The starting design is an 83-residue minibinder that rests its first and third helices against the target, a putative PIN-family toxin component from Candidatus Altarchaeota, or possibly one domain of it.

Target sequence: MVTVVVDTNLFIAGRFNTQSSSNKILDWVVEGTVSAVYSPQIKDENLFILQKVNPPRDFVDKIFKYYNCPHNTLVRPKKRTSACQDKSDNRYLEAAVEGGADYVISNDHHLLDIGEYCGVKILRPGEFTRKIQRKVVVE

Starting design: QKTEEELIQEFIEWAEEVEKEYPESEGESPEEIRKAIKEIRKRKKEFAKMIKNMELSDELKYLASSLEDAIDELLAQFEELLQ

Folding the sequences together gives this model.
Amino acid sequence: MVTVVVDTNLFIAGRFNTQSSSNKILDWVVEGTVSAVYSPQIKDENLFILQKVNPPRDFVDKIFKYYNCPHNTLVRPKKRTSACQDKSDNRYLEAAVEGGADYVISNDHHLLDIGEYCGVKILRPGEFTRKIQRKVVVE
Amino acid sequence: QKTEEELIQEFIEWAEEVEKEYPESEGESPEEIRKAIKEIRKRKKEFAKMIKNMELSDELKYLASSLEDAIDELLAQFEELLQ
């Protein structure tokens, strides 16, 4: 099963556009098509910023399902990295390495410019959805 | 002088207006897609200019950055359709 770390900006994109690749990825995680890895810091920051944008009830329900999926993994990274120029983004890389994720999915250029870190590839939401759809067809 | 809550509401309304105006990219001509890309980029630059002149808390800076990143996804979606 493909395992990802999801940047907060995907939740923001999904909150405002239900047709986005970000929202599709969130649905895939909730449905069990994809597994997610996150840390307590990632979760707390995500929930904090999402409440600021007054998400509709059905999106709130999706977020709670996301953080209660048994196929997702909470990790507490012990190794730190400074690979990203924006230090707040390093927590996504740290969680991805600790949890053995295949991808970090983000719209953030600071992360995307890294391209790959310790075997973890960094993709935009649209790039990821196309890759997964092709993999499902081939397999 | 606007409160932090009023500024957050303005950011929400801005994001909702942009996404409502450009919710779908499928079925449009390449020229319509190029026009949409140009307009979304213009709106993003206007937003960045607006927030540059504000004294924003770290919380609001993070929200604004997250909204800009979400709009970047919309841009990438449209740019991909031109391939």

On helix 1, binder Ile12, Ala15, Glu16 and Glu19 gather around target Phe16, with Glu16 also forming a salt bridge to target Arg15. Helix 3 runs from binder Glu59, beside target Phe48, to binder Glu80, paired with target Arg130. Along the way, binder Leu67 and Ala70 meet target Ile12, and binder Glu73 hydrogen-bonds to target Ser21, Ser22 and Asn107. All structures and binding effects described here are computed, not measured in a laboratory. Each mutant is compared with the incumbent, the best design so far.

Gly27Ser, placed in the starting design, shifts predicted binding favorably. Neither side chain at this loop position holds a steady target contact, but binder Tyr22 and Leu74 now touch target Asn17, and binder Gln77 touches target Ser20. The effect is presumably indirect, perhaps because serine restricts a flexible loop. This mutant becomes the incumbent.

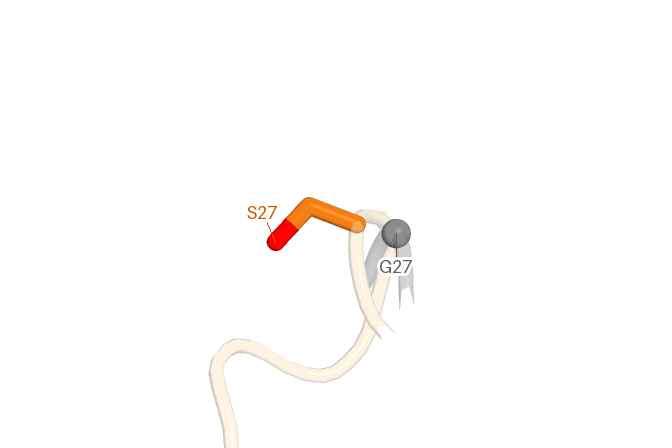
Gly27Ser, with the old binder laid onto the new pose and no target residue near enough to draw; close-ups show old side chains gray, new ones orange and target residues blue. These views use one predicted model apiece and draw its polar contacts as dashes; the text goes by what most predictions agree on, which may be fewer bonds.

For Glu19Phe, the predicted change in binding is negligible. The helix 1 glutamate only grazes target Phe16, Asn17 and Thr18, whereas the ring packs against Phe16 and Asn17. Binder Tyr22 and Leu74 lose hold of Asn17, which may offset that packing. The incumbent stays.

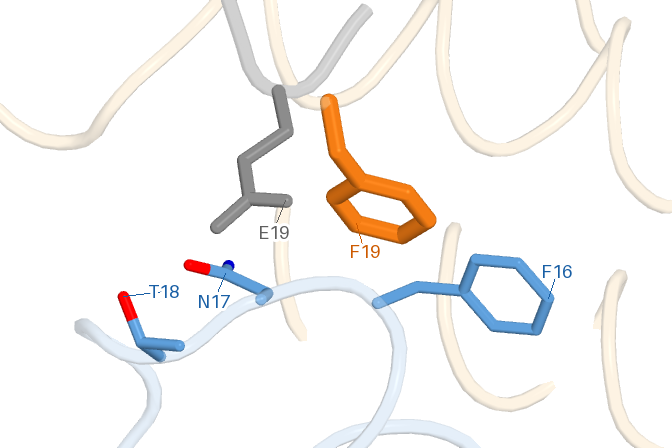
Glu19Phe beside target Phe16, Asn17 and Thr18.

In the modelled complex, the mutant combining Glu16Asp and Glu19Asp binds far less favorably than the incumbent. Binder Asp16 keeps the salt bridge to target Arg15, and both aspartates touch target Phe16, so their contacts do not explain the loss. Aspartate's poor helix-forming tendency may matter, but the edits cannot be separated.

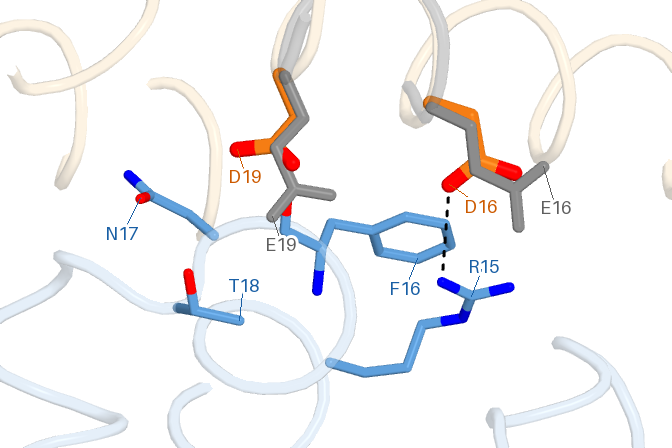
Glu16Asp and Glu19Asp beside target Arg15, Phe16 and Asn17.

Ala70Asp greatly weakens predicted binding. The helix 3 alanine sits against target Ala13, and aspartate keeps that contact while adding a hydrogen bond to its backbone. That bond probably cannot repay the cost of burying a charge in a space suited to a methyl group.

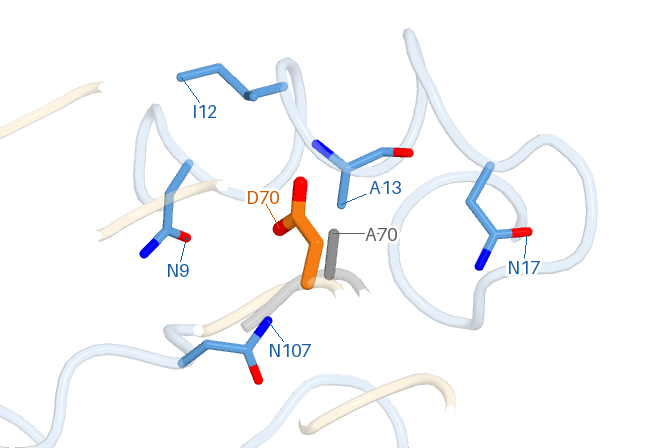
Ala70Asp beside target Asn9, Ile12, Ala13 and Asn107.

The computed consequence of Ile12Ala is a large loss in binding. The binder's isoleucine spans target Phe16 and Val53, but alanine reaches only Phe16, which also loses contact with binder Ala15. The smaller side chain likely leaves this hydrophobic patch underfilled.

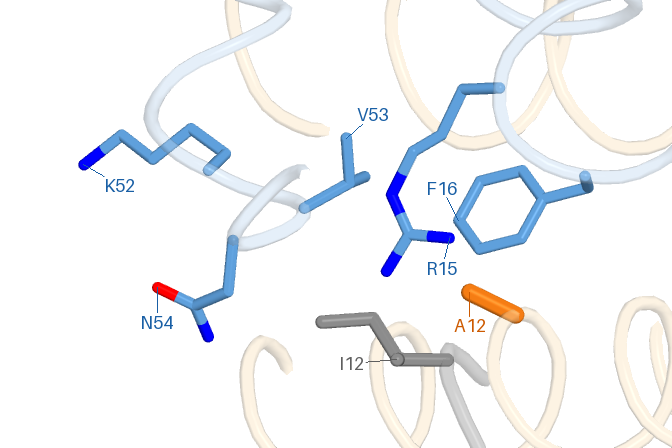
Ile12Ala beside target Phe16, Lys52 and Val53.

Placing Leu63Phe in the incumbent shifts predicted binding sharply for the worse. Both side chains touch target Val53 from helix 3, so the ring adds no new partner, while farther along binder Gln77 loses target Ser20 and Ser21. The extra bulk may disturb how the helix sits.

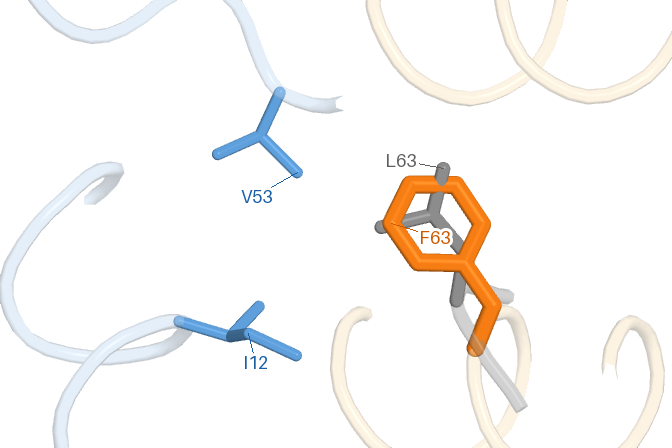
Leu63Phe beside target Ile12 and Val53.

For Leu67Phe, the predicted change is a decrease in binding. Leucine lies against both target Ile12 and Phe16, while phenylalanine retains only Phe16. A flat ring seems to fit this part of the helix 3 interface less well than a branched aliphatic chain.

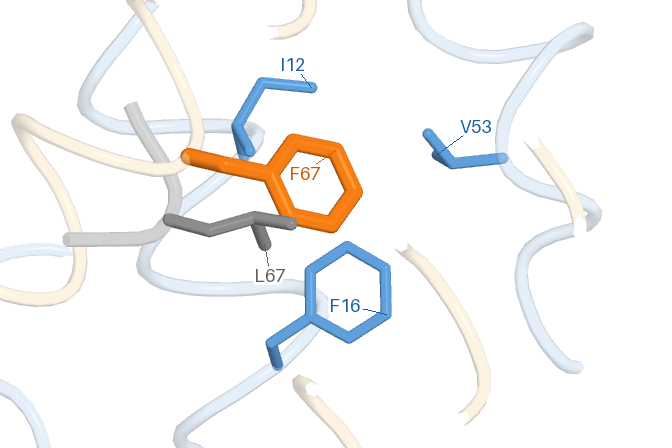
Leu67Phe beside target Ile12, Phe16 and Val53.

The Glu73Tyr mutant is modelled to bind far less favorably than the incumbent, and no reliable placement on the target emerges. The glutamate hydrogen-bonds to the backbone of target Ser21 and Ser22, and also to Ser22's side chain and target Asn107. A bulky phenol presumably cannot replace a carboxylate in this polar site.

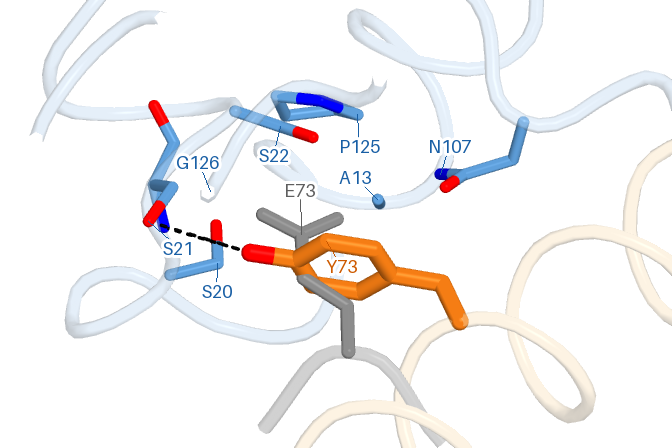
Glu73Tyr beside target Ser21, Ser22, Asn107 and Pro125.

Ile12Leu weakens predicted binding. Leucine still touches target Phe16 and Val53, but binder Glu16, a helical turn away, loses both its salt bridge to target Arg15 and its packing on Phe16. Together with the alanine result, this suggests that shape matters here as well as size.

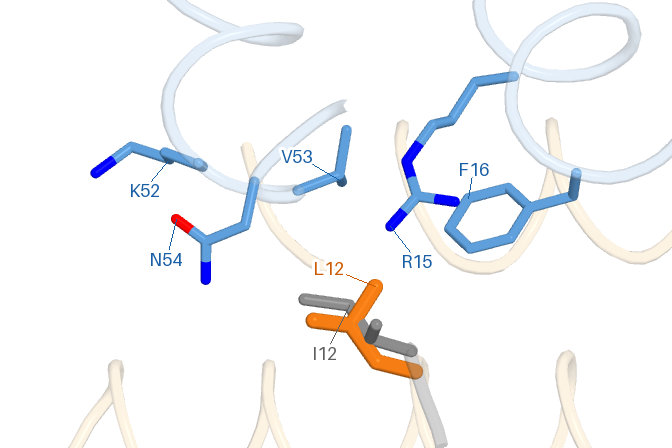
Ile12Leu beside target Arg15, Phe16 and Val53.

The expected consequence of Glu59Lys is a loss in binding. In the incumbent, this helix 3 glutamate forms a salt bridge with target Lys52, whereas the new lysine touches only target Phe48. Bringing a positive charge near Lys52 is the likely penalty.

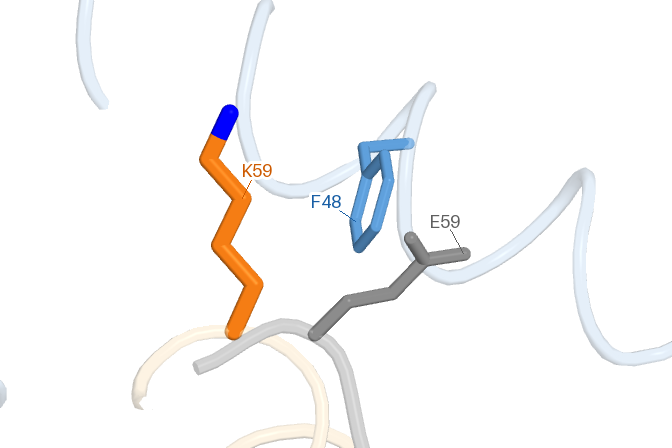
Glu59Lys beside target Phe48, with the old binder laid onto the new pose.

Ser25Val and Gln77Lys together shift predicted binding very unfavorably. Loop position 25 only brushes target Gln19 with either side chain. On helix 3, Gln77 hydrogen-bonds to target Gln19 and Ser21 and lies against Ser20, whereas lysine finds no steady partner. This is the more visible disruption, although neither edit is tested alone.

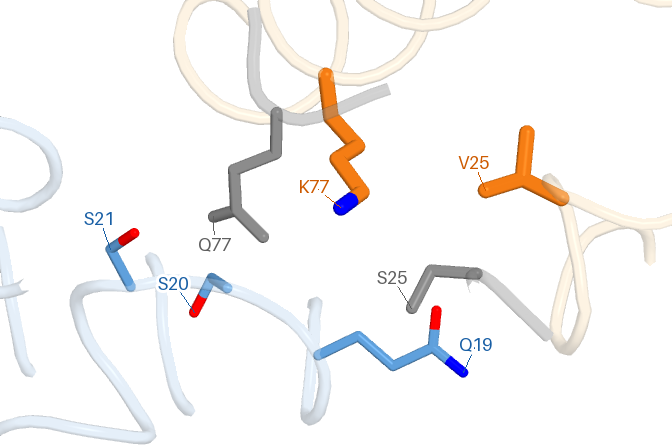
Gln77Lys and Ser25Val beside target Gln19, Ser20 and Ser21.

For Tyr22Phe with Ser66Met, the predicted change is an increase in binding. Loop residue 22 gives up its contact with target Asn17. On helix 3, serine touches only target Ile12, while the longer, flexible methionine also reaches target Thr8 and Asn9. The added packing is a plausible cause, but credit belongs to the pair, and both edits enter the incumbent.

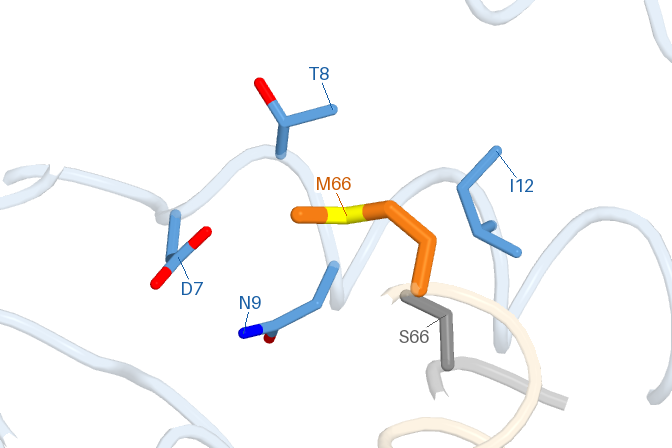
Ser66Met beside target Thr8, Asn9 and Ile12.

In the model, the mutant carrying Glu16Phe and Glu73Val binds far less favorably than the incumbent and has no dependable pose. The edits remove the carboxylate that pairs with target Arg15 and the one that bonds to target Ser21, Ser22 and Asn107. The result resembles Glu73Tyr, although the share due to position 16 is unknown.

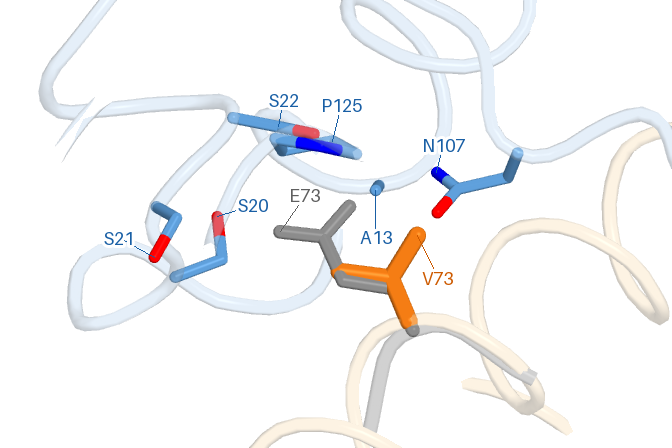
Glu73Val beside target Ser21, Ser22 and Asn107, with the mutant laid onto the earlier design's pose.

Pro23Phe leaves predicted binding essentially as it is. The loop proline has no steady target contact, and phenylalanine reaches target Gln19. A ring against this polar residue at the edge of the site apparently adds little, and the edit is not kept.

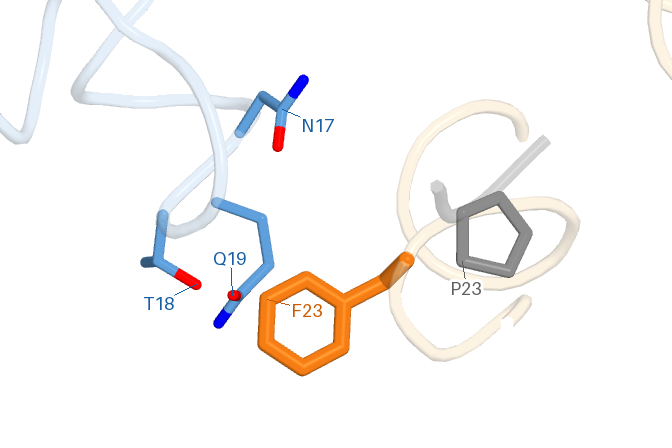
Pro23Phe beside target Asn17, Thr18 and Gln19.

The computed consequence of Glu19Phe, now made alongside Phe22 and Met66, is a gain in binding. The ring gives up the glutamate's hydrogen bond to target Asn17 but packs against that residue and target Phe16. Binder Gln77 gains a hydrogen bond to Asn17, and the backbone of binder Glu24 bonds to target Gln19. Unlike before, binder residues 22 and 74 have no Asn17 contact to lose, which may explain the different outcome. This mutant becomes the incumbent.

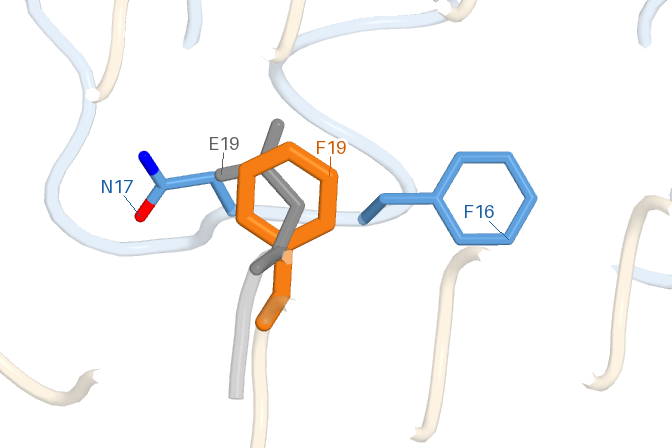
Glu19Phe beside target Phe16 and Asn17.

Glu59Gln, placed in the incumbent, leaves predicted binding about where it was. Glutamine keeps the contact with target Phe48 but loses the packing and salt bridge with target Lys52. The bridge therefore seems dispensable, and the earlier lysine penalty more likely reflects repulsion. The incumbent stays.

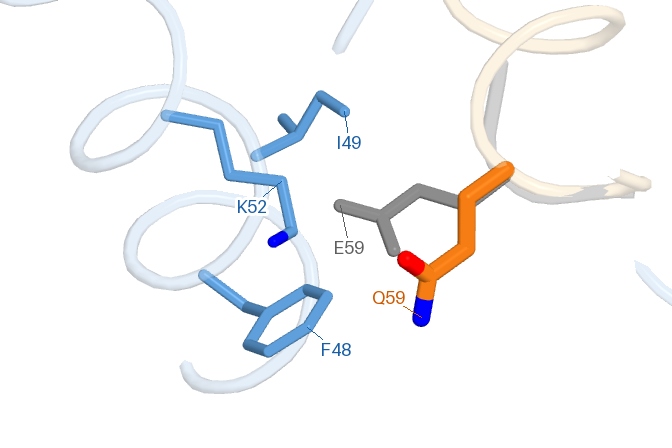
Glu59Gln beside target Phe48, Ile49 and Lys52.

For Glu24Asp with Glu59Asp, the predicted change in binding is negligible. Loop residue 24 loses its backbone hydrogen bond to target Gln19, while binder Asp59 touches target Phe48 and Lys52 without a salt bridge. Both lost interactions appear peripheral, and neither edit is kept.

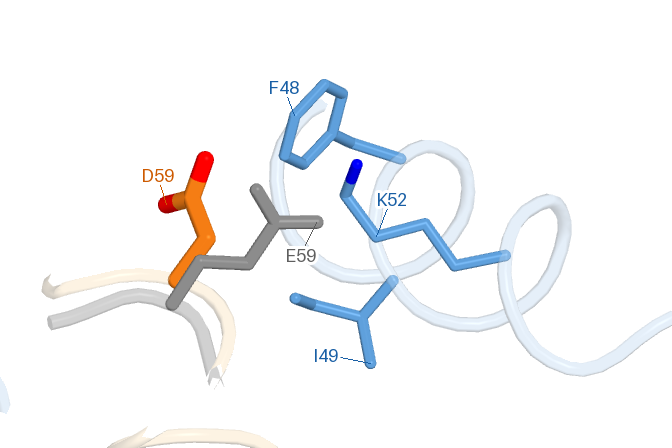
Glu59Asp beside target Phe48, Ile49 and Lys52.

The best design overall carries Glu19Phe, Tyr22Phe, Gly27Ser and Ser66Met. It is predicted to bind far more favorably than the starting design, with a confidently modelled interface.

Final design: QKTEEELIQEFIEWAEEVFKEFPESESESPEEIRKAIKEIRKRKKEFAKMIKNMELSDELKYLASMLEDAIDELLAQFEELLQ

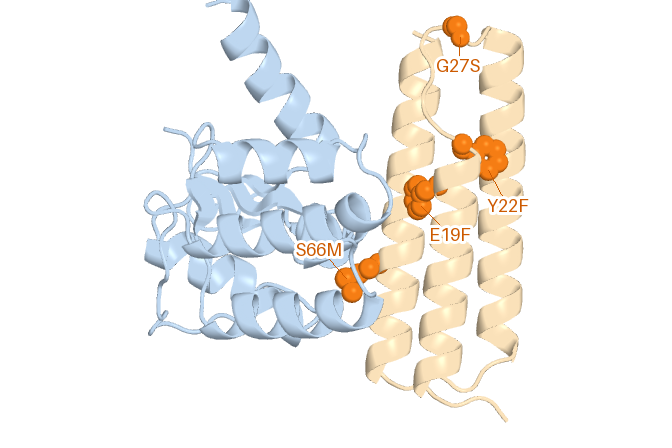
The final complex, with the target pale blue, the binder pale orange and side chains that differ from the start as orange spheres.

The predictions favor a binder that closely fits the hydrophobic surface formed by target Ile12, Ala13, Phe16 and Val53. On the binder, that means isoleucine at 12, leucine at 63 and 67, and a small, uncharged residue at 70. Methionine at 66, introduced with Phe22, extends the packing toward target Thr8 and Asn9, and in that setting phenylalanine at 19 is favored against target Phe16 and Asn17. Serine is preferred to glycine at loop position 27, despite making no steady contact.

Among polar positions, the predictions most clearly favor binder Glu73, whose carboxylate engages target Ser21, Ser22 and Asn107. Keeping binder Glu16 opposite target Arg15 and binder Gln77 near target Asn17 is prudent, though they are changed only in paired edits. Binder position 59 tolerates acidic or neutral polar side chains. The changes to avoid are shrinking or reshaping binder Ile12, placing phenylalanine at 63 or 67, putting aspartate at 70 or at both 16 and 19, replacing Glu73 with an aromatic or nonpolar residue, and setting a positive charge beside target Lys52.